Q: The target is copper resistance protein C from Pseudomonas syringae pv. tomato: HPKLVSSTPAEGSEGAAPAKIELHFSENLVTQFSGAKLVMTAMPGMEHSPMAVKAAVSGGGDPKTMVITPASPLTAGTYKVDWRAVSSDTHPITGSVTFKVK

The starting binder is a nanobody, numbered sequentially along its chain: AVQLQASGGGFVQPGGSLRLSCAASGFTFSDYRMGWFRQAPGKEREFVSYINTDGSTTYYEDSVKGRFTISRDNSKNTVYLQMNSLRAEDTATYYCAADEVTDDIKKQKQYWGQGTQVTVSS

Co-folded model of the target and the binder:
Amino acid sequence: HPKLVSSTPAEGSEGAAPAKIELHFSENLVTQFSGAKLVMTAMPGMEHSPMAVKAAVSGGGDPKTMVITPASPLTAGTYKVDWRAVSSDTHPITGSVTFKVK
Amino acid sequence: AVQLQASGGGFVQPGGSLRLSCAASGFTFSDYRMGWFRQAPGKEREFVSYINTDGSTTYYEDSVKGRFTISRDNSKNTVYLQMNSLRAEDTATYYCAADEVTDDIKKQKQYWGQGTQVTVSS
């Protein structure tokens, strides 16, 4: 089963707005059946219901990497990437990564 | 129960043609994008072709582009793969798959068929 090995930004991190988000998995992905969504869950000092953030999802040059590219620069707040990874074992695994933008 | 039953495989000489079919039941076929994958002995499963829910958009792995054609008939709950100009390297078990089109990625459903054997040999 695919496992999330690392991400940029890292889980729980706080930093500058990334131009892209990278998820690195333990196995090669079936990219056509894998995916992610980017949501904003809080503004500075205020949580809110998840709000979809327009982003493109693509494979990296490495078949174990999924890339999420926001359509516009991310503003300060808390963001969550909900992801779904499918490998050759065909069982989808889901998870999330949360990070903050100053 | 969900079923994806692939058929139409067989033995064929190089340059020959085969048409694979994958009949679906147990889900709303028109809500699913469909794909074909293949696995040769000793190799990882690889993507072959993909078709969206209404058939308007298709995609092909480079090695099969121009030789293989994916299509679907939503009235028959069936996806097809027409394979022309077959080569020895196309020898594999071919699997069909269904992937739900939904905004809820964590609950998105996916189904895989048993596969059908294609053997291309002189």
């Amino acid at each position: 089963h695919p496992k999330l090995v690392s991400s940029t930004p890292a889980e729980g991190s706080e930093g500058a707005a990334p131009a892209k988000i990278e998820l690195h998995f333990s196995e090669n992905l079936v990219t056509q059946f894998s995916g992610a969504k980017l949501v904003m869950t809080a503004m500075p000092g205020m949580e809110h219901s998840p709000m979809a953030v327009k982003a493109a999802v693509s494979g990296g040059g490495d078949p174990k990497t999924m890339v999420i590219t926001p359509a516009s620069p991310l503003t300060a707040g808390t963001y969550k990437v909900d992801w779904r990874a499918v490998s050759s074992d065909t069982h989808p695994i889901t998870g999330s990564v949360t990070f903050k933008v100053k | 129960a969900v079923q994806l039953q692939a058929s139409g495989g067989g033995f064929v000489q190089p340059g020959g043609s085969l048409r694979l079919s994958c009949a679906a039941s147990g889900f709303t076929f028109s809500d699913y994008r469909m794909g074909w994958f293949r696995q040769a002995p000793g190799k990882e499963r690889e993507f072959v072709s993909y078709i969206n829910t209404d058939g308007s958009t298709t995609y092909y792995e480079d090695s099969v582009k121009g030789r293989f054609t994916i299509s679907r008939d939503n009235s028959k709950n069936t996806v097809y793969l027409q394979m022309n100009s077959l080569r020895a390297e196309d020898t594999a078990t071919y699997y069909c798959a269904a992937d739900e089109v939904t905004d809820d990625i964590k609950k998105q459903k996916q189904y895989w068929g048993q596969g059908t054997q294609v053997t291309v040999s002189s």

A: Every structure and binding effect here is predicted, not measured.

Q: The binder's K106, in CDR3, forms a salt bridge with target D82 and lies against target T94. How does binding shift with K106->V?

A: Downward, in the prediction. The variant finds no reliable placement, so there are no new contacts to read. Valine may be too short and nonpolar to engage target D82.

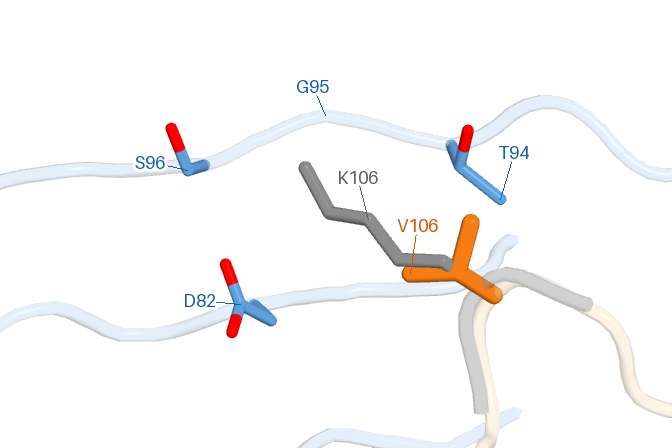
K106->V is shown near target D82, T94, G95 and S96, with the old side chain gray, the new one orange and target residues blue. Here and below, any dashes link polar atoms that lie close in one sampled model; the text counts only contacts that most of the models share.

Q: Binder R33, in CDR1, only grazes target Q32. Is R33->K a help, a hindrance or neither?

A: Neither, as modelled, so it is not kept. Lysine hydrogen-bonds to the backbone of target Q32, but contacts are both gained and lost elsewhere, perhaps cancelling out.

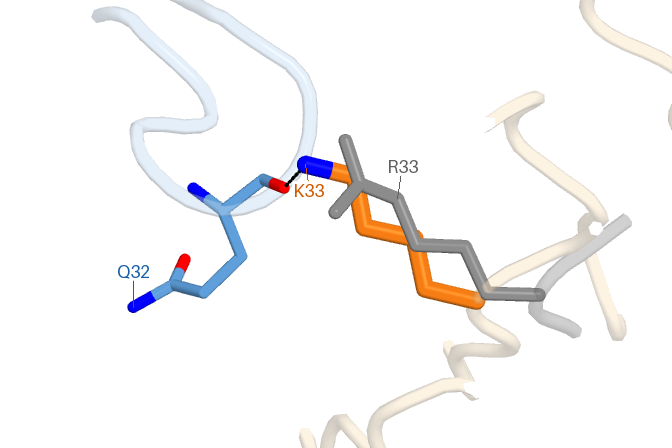
R33->K is shown beside target Q32.

Q: Does K106->Y, replacing the lysine paired with target D82, strengthen or weaken the complex?

A: It is predicted to weaken it, leaving the starting design as the running best. No dependable bound arrangement emerges. The lost salt bridge may matter in this sequence.

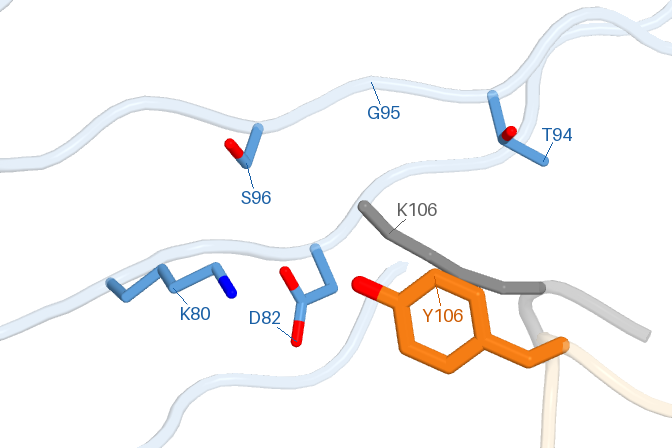
K106->Y is shown with target K80, D82, T94, G95 and S96.

Q: In CDR3, binder I105 rests against target G35, A36 and R84, while binder K107 has no consistent partner. What would you expect from R33->K + I105->V + K107->H?

A: Expect slightly stronger binding, which makes this the running best. Binder V105 meets target A36, D82 and W83, while binder K33 only brushes target Q32 and the histidine has no steady contact. Binder R45 and K106 gain packing against target T90 and G95, respectively. The loop may sit a little better, but no single substitution can take the credit.

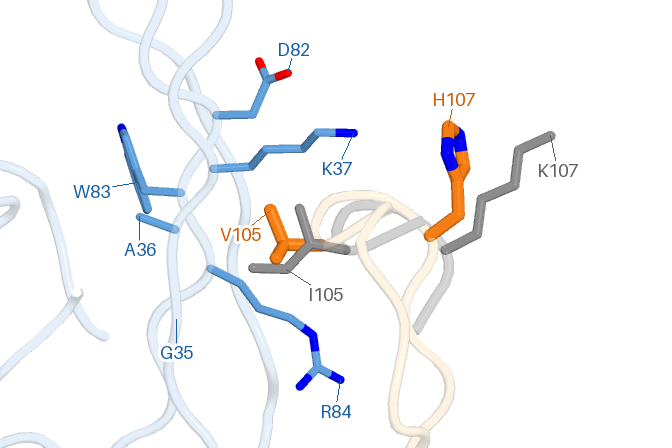
I105->V + K107->H is shown with target G35 to K37 and D82 to R84.

Q: Binder D99, also in CDR3, touches target F33 and forms a salt bridge with target R84. Binder V105 and K106 both contact target D82. True or false: with D99->I + V105->W + K106->Q, the binder no longer binds as well as the running best.

A: True, predicted binding is far weaker, and no trustworthy complex is found. Removing two charges while adding a bulky ring may disrupt the loop's fit, though the effects cannot be separated.

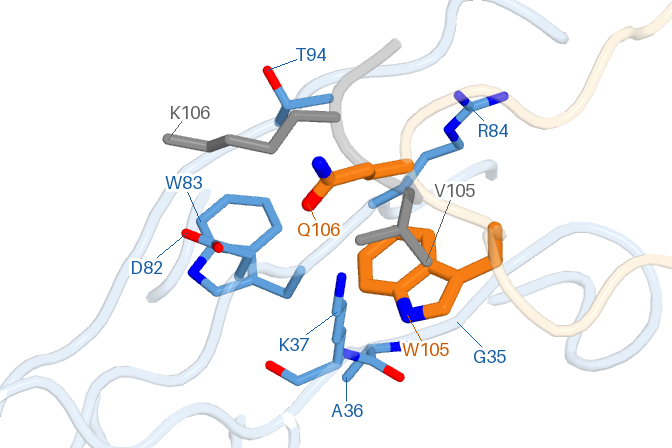
V105->W + K106->Q is shown with target G35 to K37, D82 to R84 and T94.

Q: In the running best, binder K106 pairs with target D82, touches target T94 and G95, and hydrogen-bonds to target S96. Is K106->Y a gain or a loss here?

A: Seemingly a wash in the prediction, so lysine stays. Tyrosine lies against target D82 and T94 and hydrogen-bonds to D82 and the G95 backbone, which may compensate for the salt bridge. The same substitution hurts the starting design, so its effect appears to depend on the surrounding sequence.

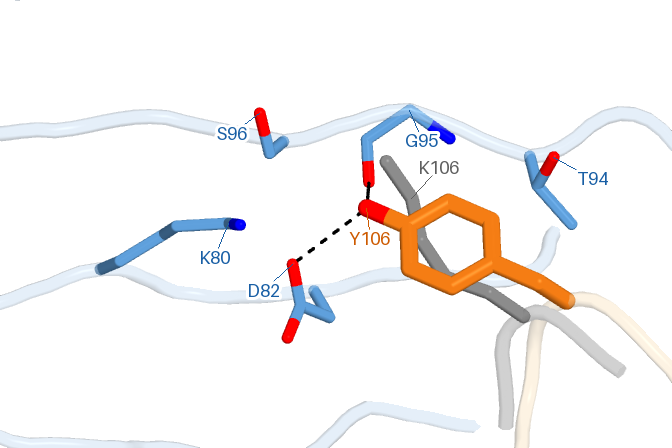
K106->Y is shown among target K80, D82, T94, G95 and S96.

Q: How does binding shift, if at all, with D99->S, which removes the charge facing target R84?

A: Computed binding hardly shifts, and aspartate stays. Serine still touches target F33. Binder Q110 gains a hydrogen bond to target R84, and binder D103 a salt bridge to target K37, possibly offsetting the loss.

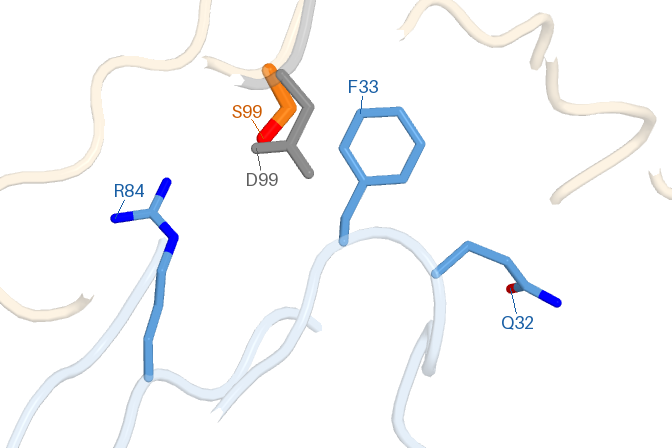
D99->S is shown with target Q32, F33 and R84.

Q: Binder K33 skims target Q32, binder Y50 in CDR2 leans on that same residue, and binder K106 pairs with target D82. What is your verdict on K33->T + Y50->E + K106->T?

A: A large predicted hindrance. The binder has no convincing position on the target, so contacts cannot identify the cause. Losing both aromatic packing and lysine's reach is a plausible explanation.

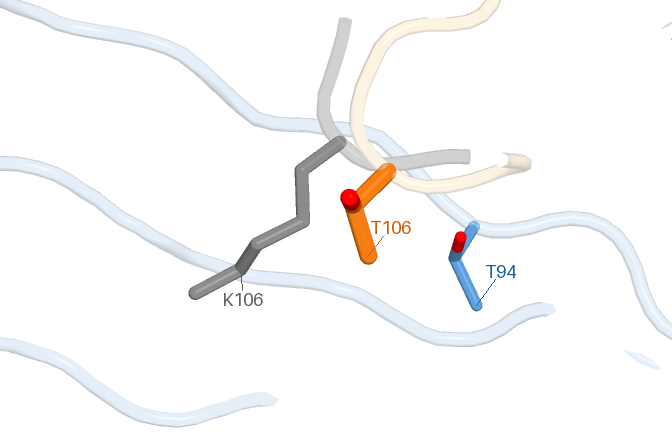
K106->T is shown near target T94, with the old binder laid onto the new pose.

Q: Binder V105 touches target A36, D82 and W83. Does the reversion V105->I strengthen or weaken the complex?

A: It does neither in the model, and valine stays. Isoleucine touches the same residues, suggesting that an extra carbon makes little difference here.

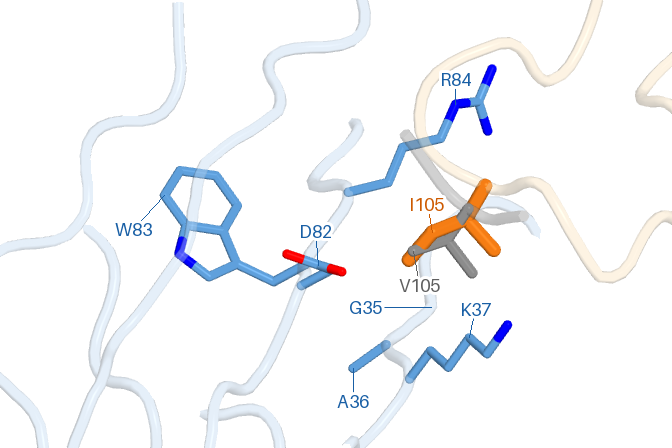
V105->I is shown with target G35 to K37 and D82 to R84.

Q: Binder Q110, in CDR3, lies against target F33, while binder K33 and V105 still sit by target Q32 and A36, respectively. What would you expect from K33->Q + V105->K + Q110->Y?

A: Expect roughly unchanged binding, so none is carried forward. The tyrosine spreads across target F33, R84, V86, T90 and P92. The glutamine touches target F33 and hydrogen-bonds to the target's Q32 backbone, while the lysine meets target G35 and A36 but leaves D82 and W83. Either the broader contact adds little, or the substitutions offset one another.

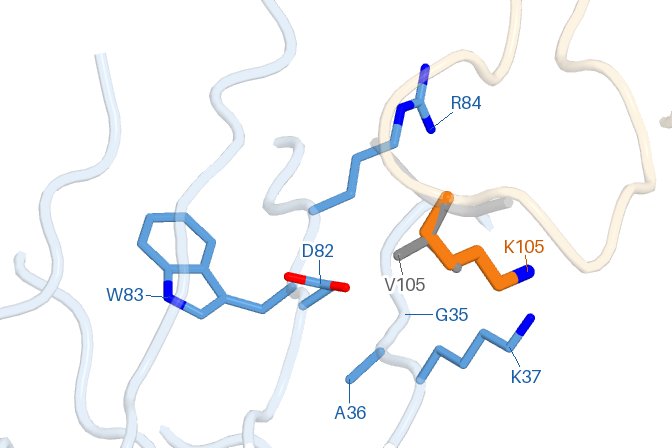
V105->K is shown with target G35 to K37 and D82 to R84.

Q: True or false: with Q110->L alone, replacing the glutamine against target F33, the binder no longer binds as well as the running best.

A: False, it is predicted to bind far better and becomes the running best. Leucine keeps the contact with target F33 and adds target P92. A compact nonpolar side chain probably suits these hydrophobic rings, without the cost of burying a polar amide. Tyrosine reaches them too, but its accompanying substitutions prevent a direct comparison.

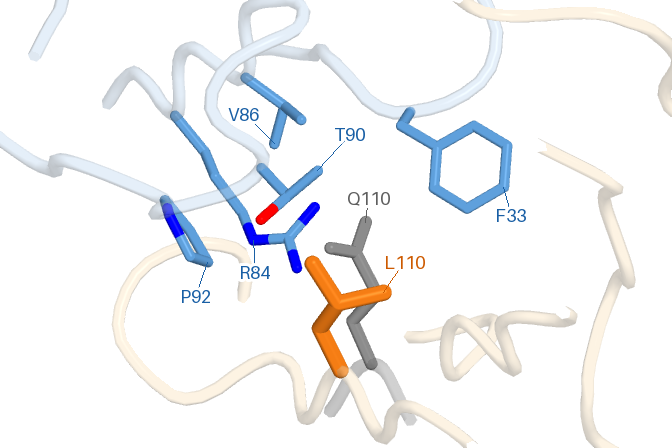
Q110->L is shown with target F33, R84, V86, T90 and P92.

Q: Binder Q108, in CDR3, rests against target R84. Is Q108->M a gain or a loss?

A: A slight predicted gain, and it is carried forward. Methionine contacts target P92 instead, plausibly extending the hydrophobic patch around binder L110. Binder K33 and Y50 also pick up target F33, and binder F37 reaches target S88, though binder V105 loses target W83.

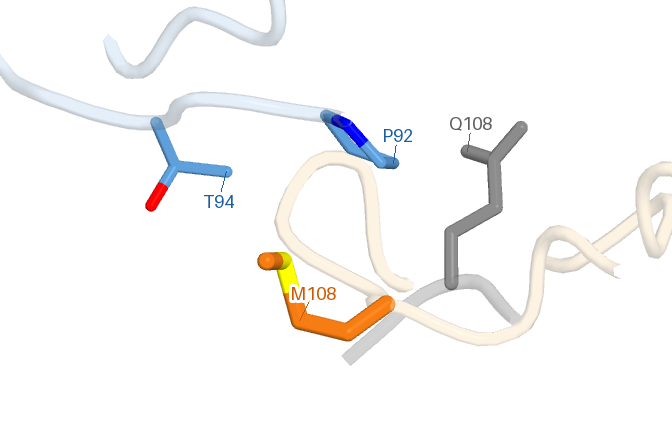
Q108->M is shown near target P92 and T94, with the old binder laid onto the new pose.

Q: Binder V105 now touches target G35 to K37 and D82, binder K106 keeps its salt bridge, and binder L110 covers target F33, T90 and P92. How does binding shift with V105->E + K106->H + L110->M?

A: Predicted binding shifts downward. Glutamate retains only target G35 and A36. Histidine touches target D82 and T94 and hydrogen-bonds to the G95 backbone, but forms no salt bridge. Methionine keeps leucine's partners and adds target V86. Adding a negative charge and removing a positive one near target D82 may be responsible, though no substitution is isolated.

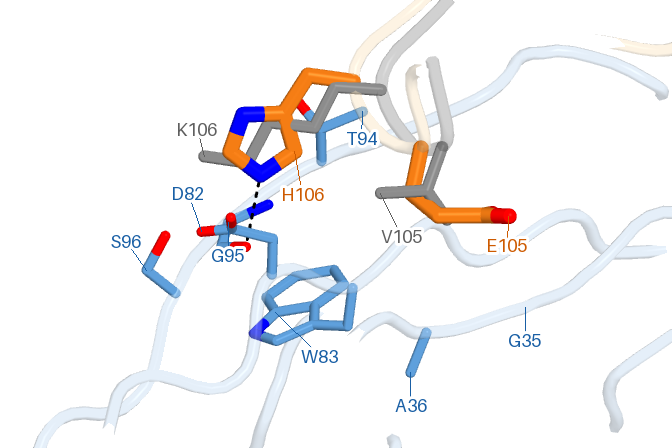
V105->E + K106->H is shown with target G35, A36, D82, W83 and T94 to S96.

Q: Binder H107 now lies against target R84 and makes a backbone hydrogen bond to it. Is H107->Y a help, a hindrance or neither?

A: A hindrance, as computed, so histidine stays. Tyrosine keeps the hydrogen bond but loses the packing. Binder M108 moves from target P92 to T94, and binder Y50 loses target F33. The larger ring may displace the loop, outweighing new hydrogen bonding between binder W112 and target T90.

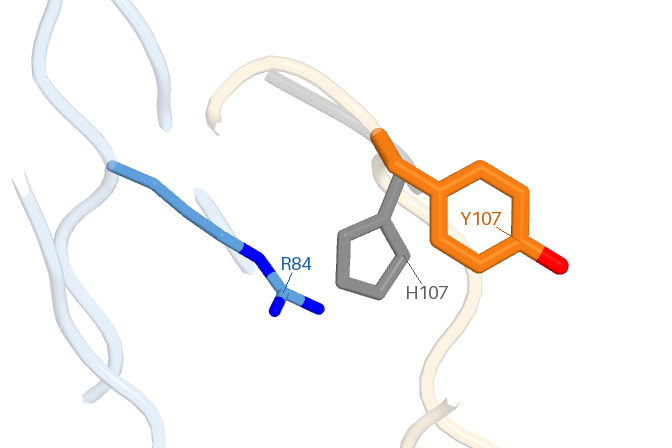
H107->Y is shown beside target R84.

Q: Which design is best overall?

A: The one carrying R33->K + I105->V + K107->H + Q108->M + Q110->L. It is predicted to bind far better than the start, with moderate confidence in its modelled interface.

Its sequence is: AVQLQASGGGFVQPGGSLRLSCAASGFTFSDYKMGWFRQAPGKEREFVSYINTDGSTTYYEDSVKGRFTISRDNSKNTVYLQMNSLRAEDTATYYCAADEVTDDVKHMKLYWGQGTQVTVSS

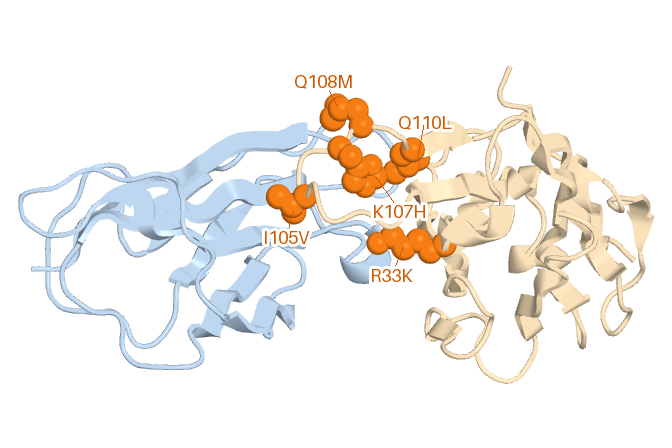
The whole final complex is shown with the target pale blue, the binder pale orange and side chains that differ from the start as orange spheres.

Q: What does this target want from a binder?

A: The predictions favor nonpolar coverage of target F33 and P92, above all by leucine at binder position 110, with a smaller benefit from methionine at 108. The binder's aromatic F37, F47, Y50, Y59 and W112 supply packing around target V30, Q32, F33 and T90, although none is varied alone.

Elsewhere in CDR3, they favor histidine over tyrosine at 107, against target R84, and a long side chain at 106 that can bond with target D82. Lysine is the safest choice there, with tyrosine tolerated in only one of two backgrounds. Binder position 105 accepts valine or isoleucine, and 99 accepts aspartate or serine.

The predictions argue against short side chains at binder position 106, and against combinations that remove its lysine while adding bulk or negative charge at 105. They also suggest that matching the target's local chemistry matters more than simply touching more of it.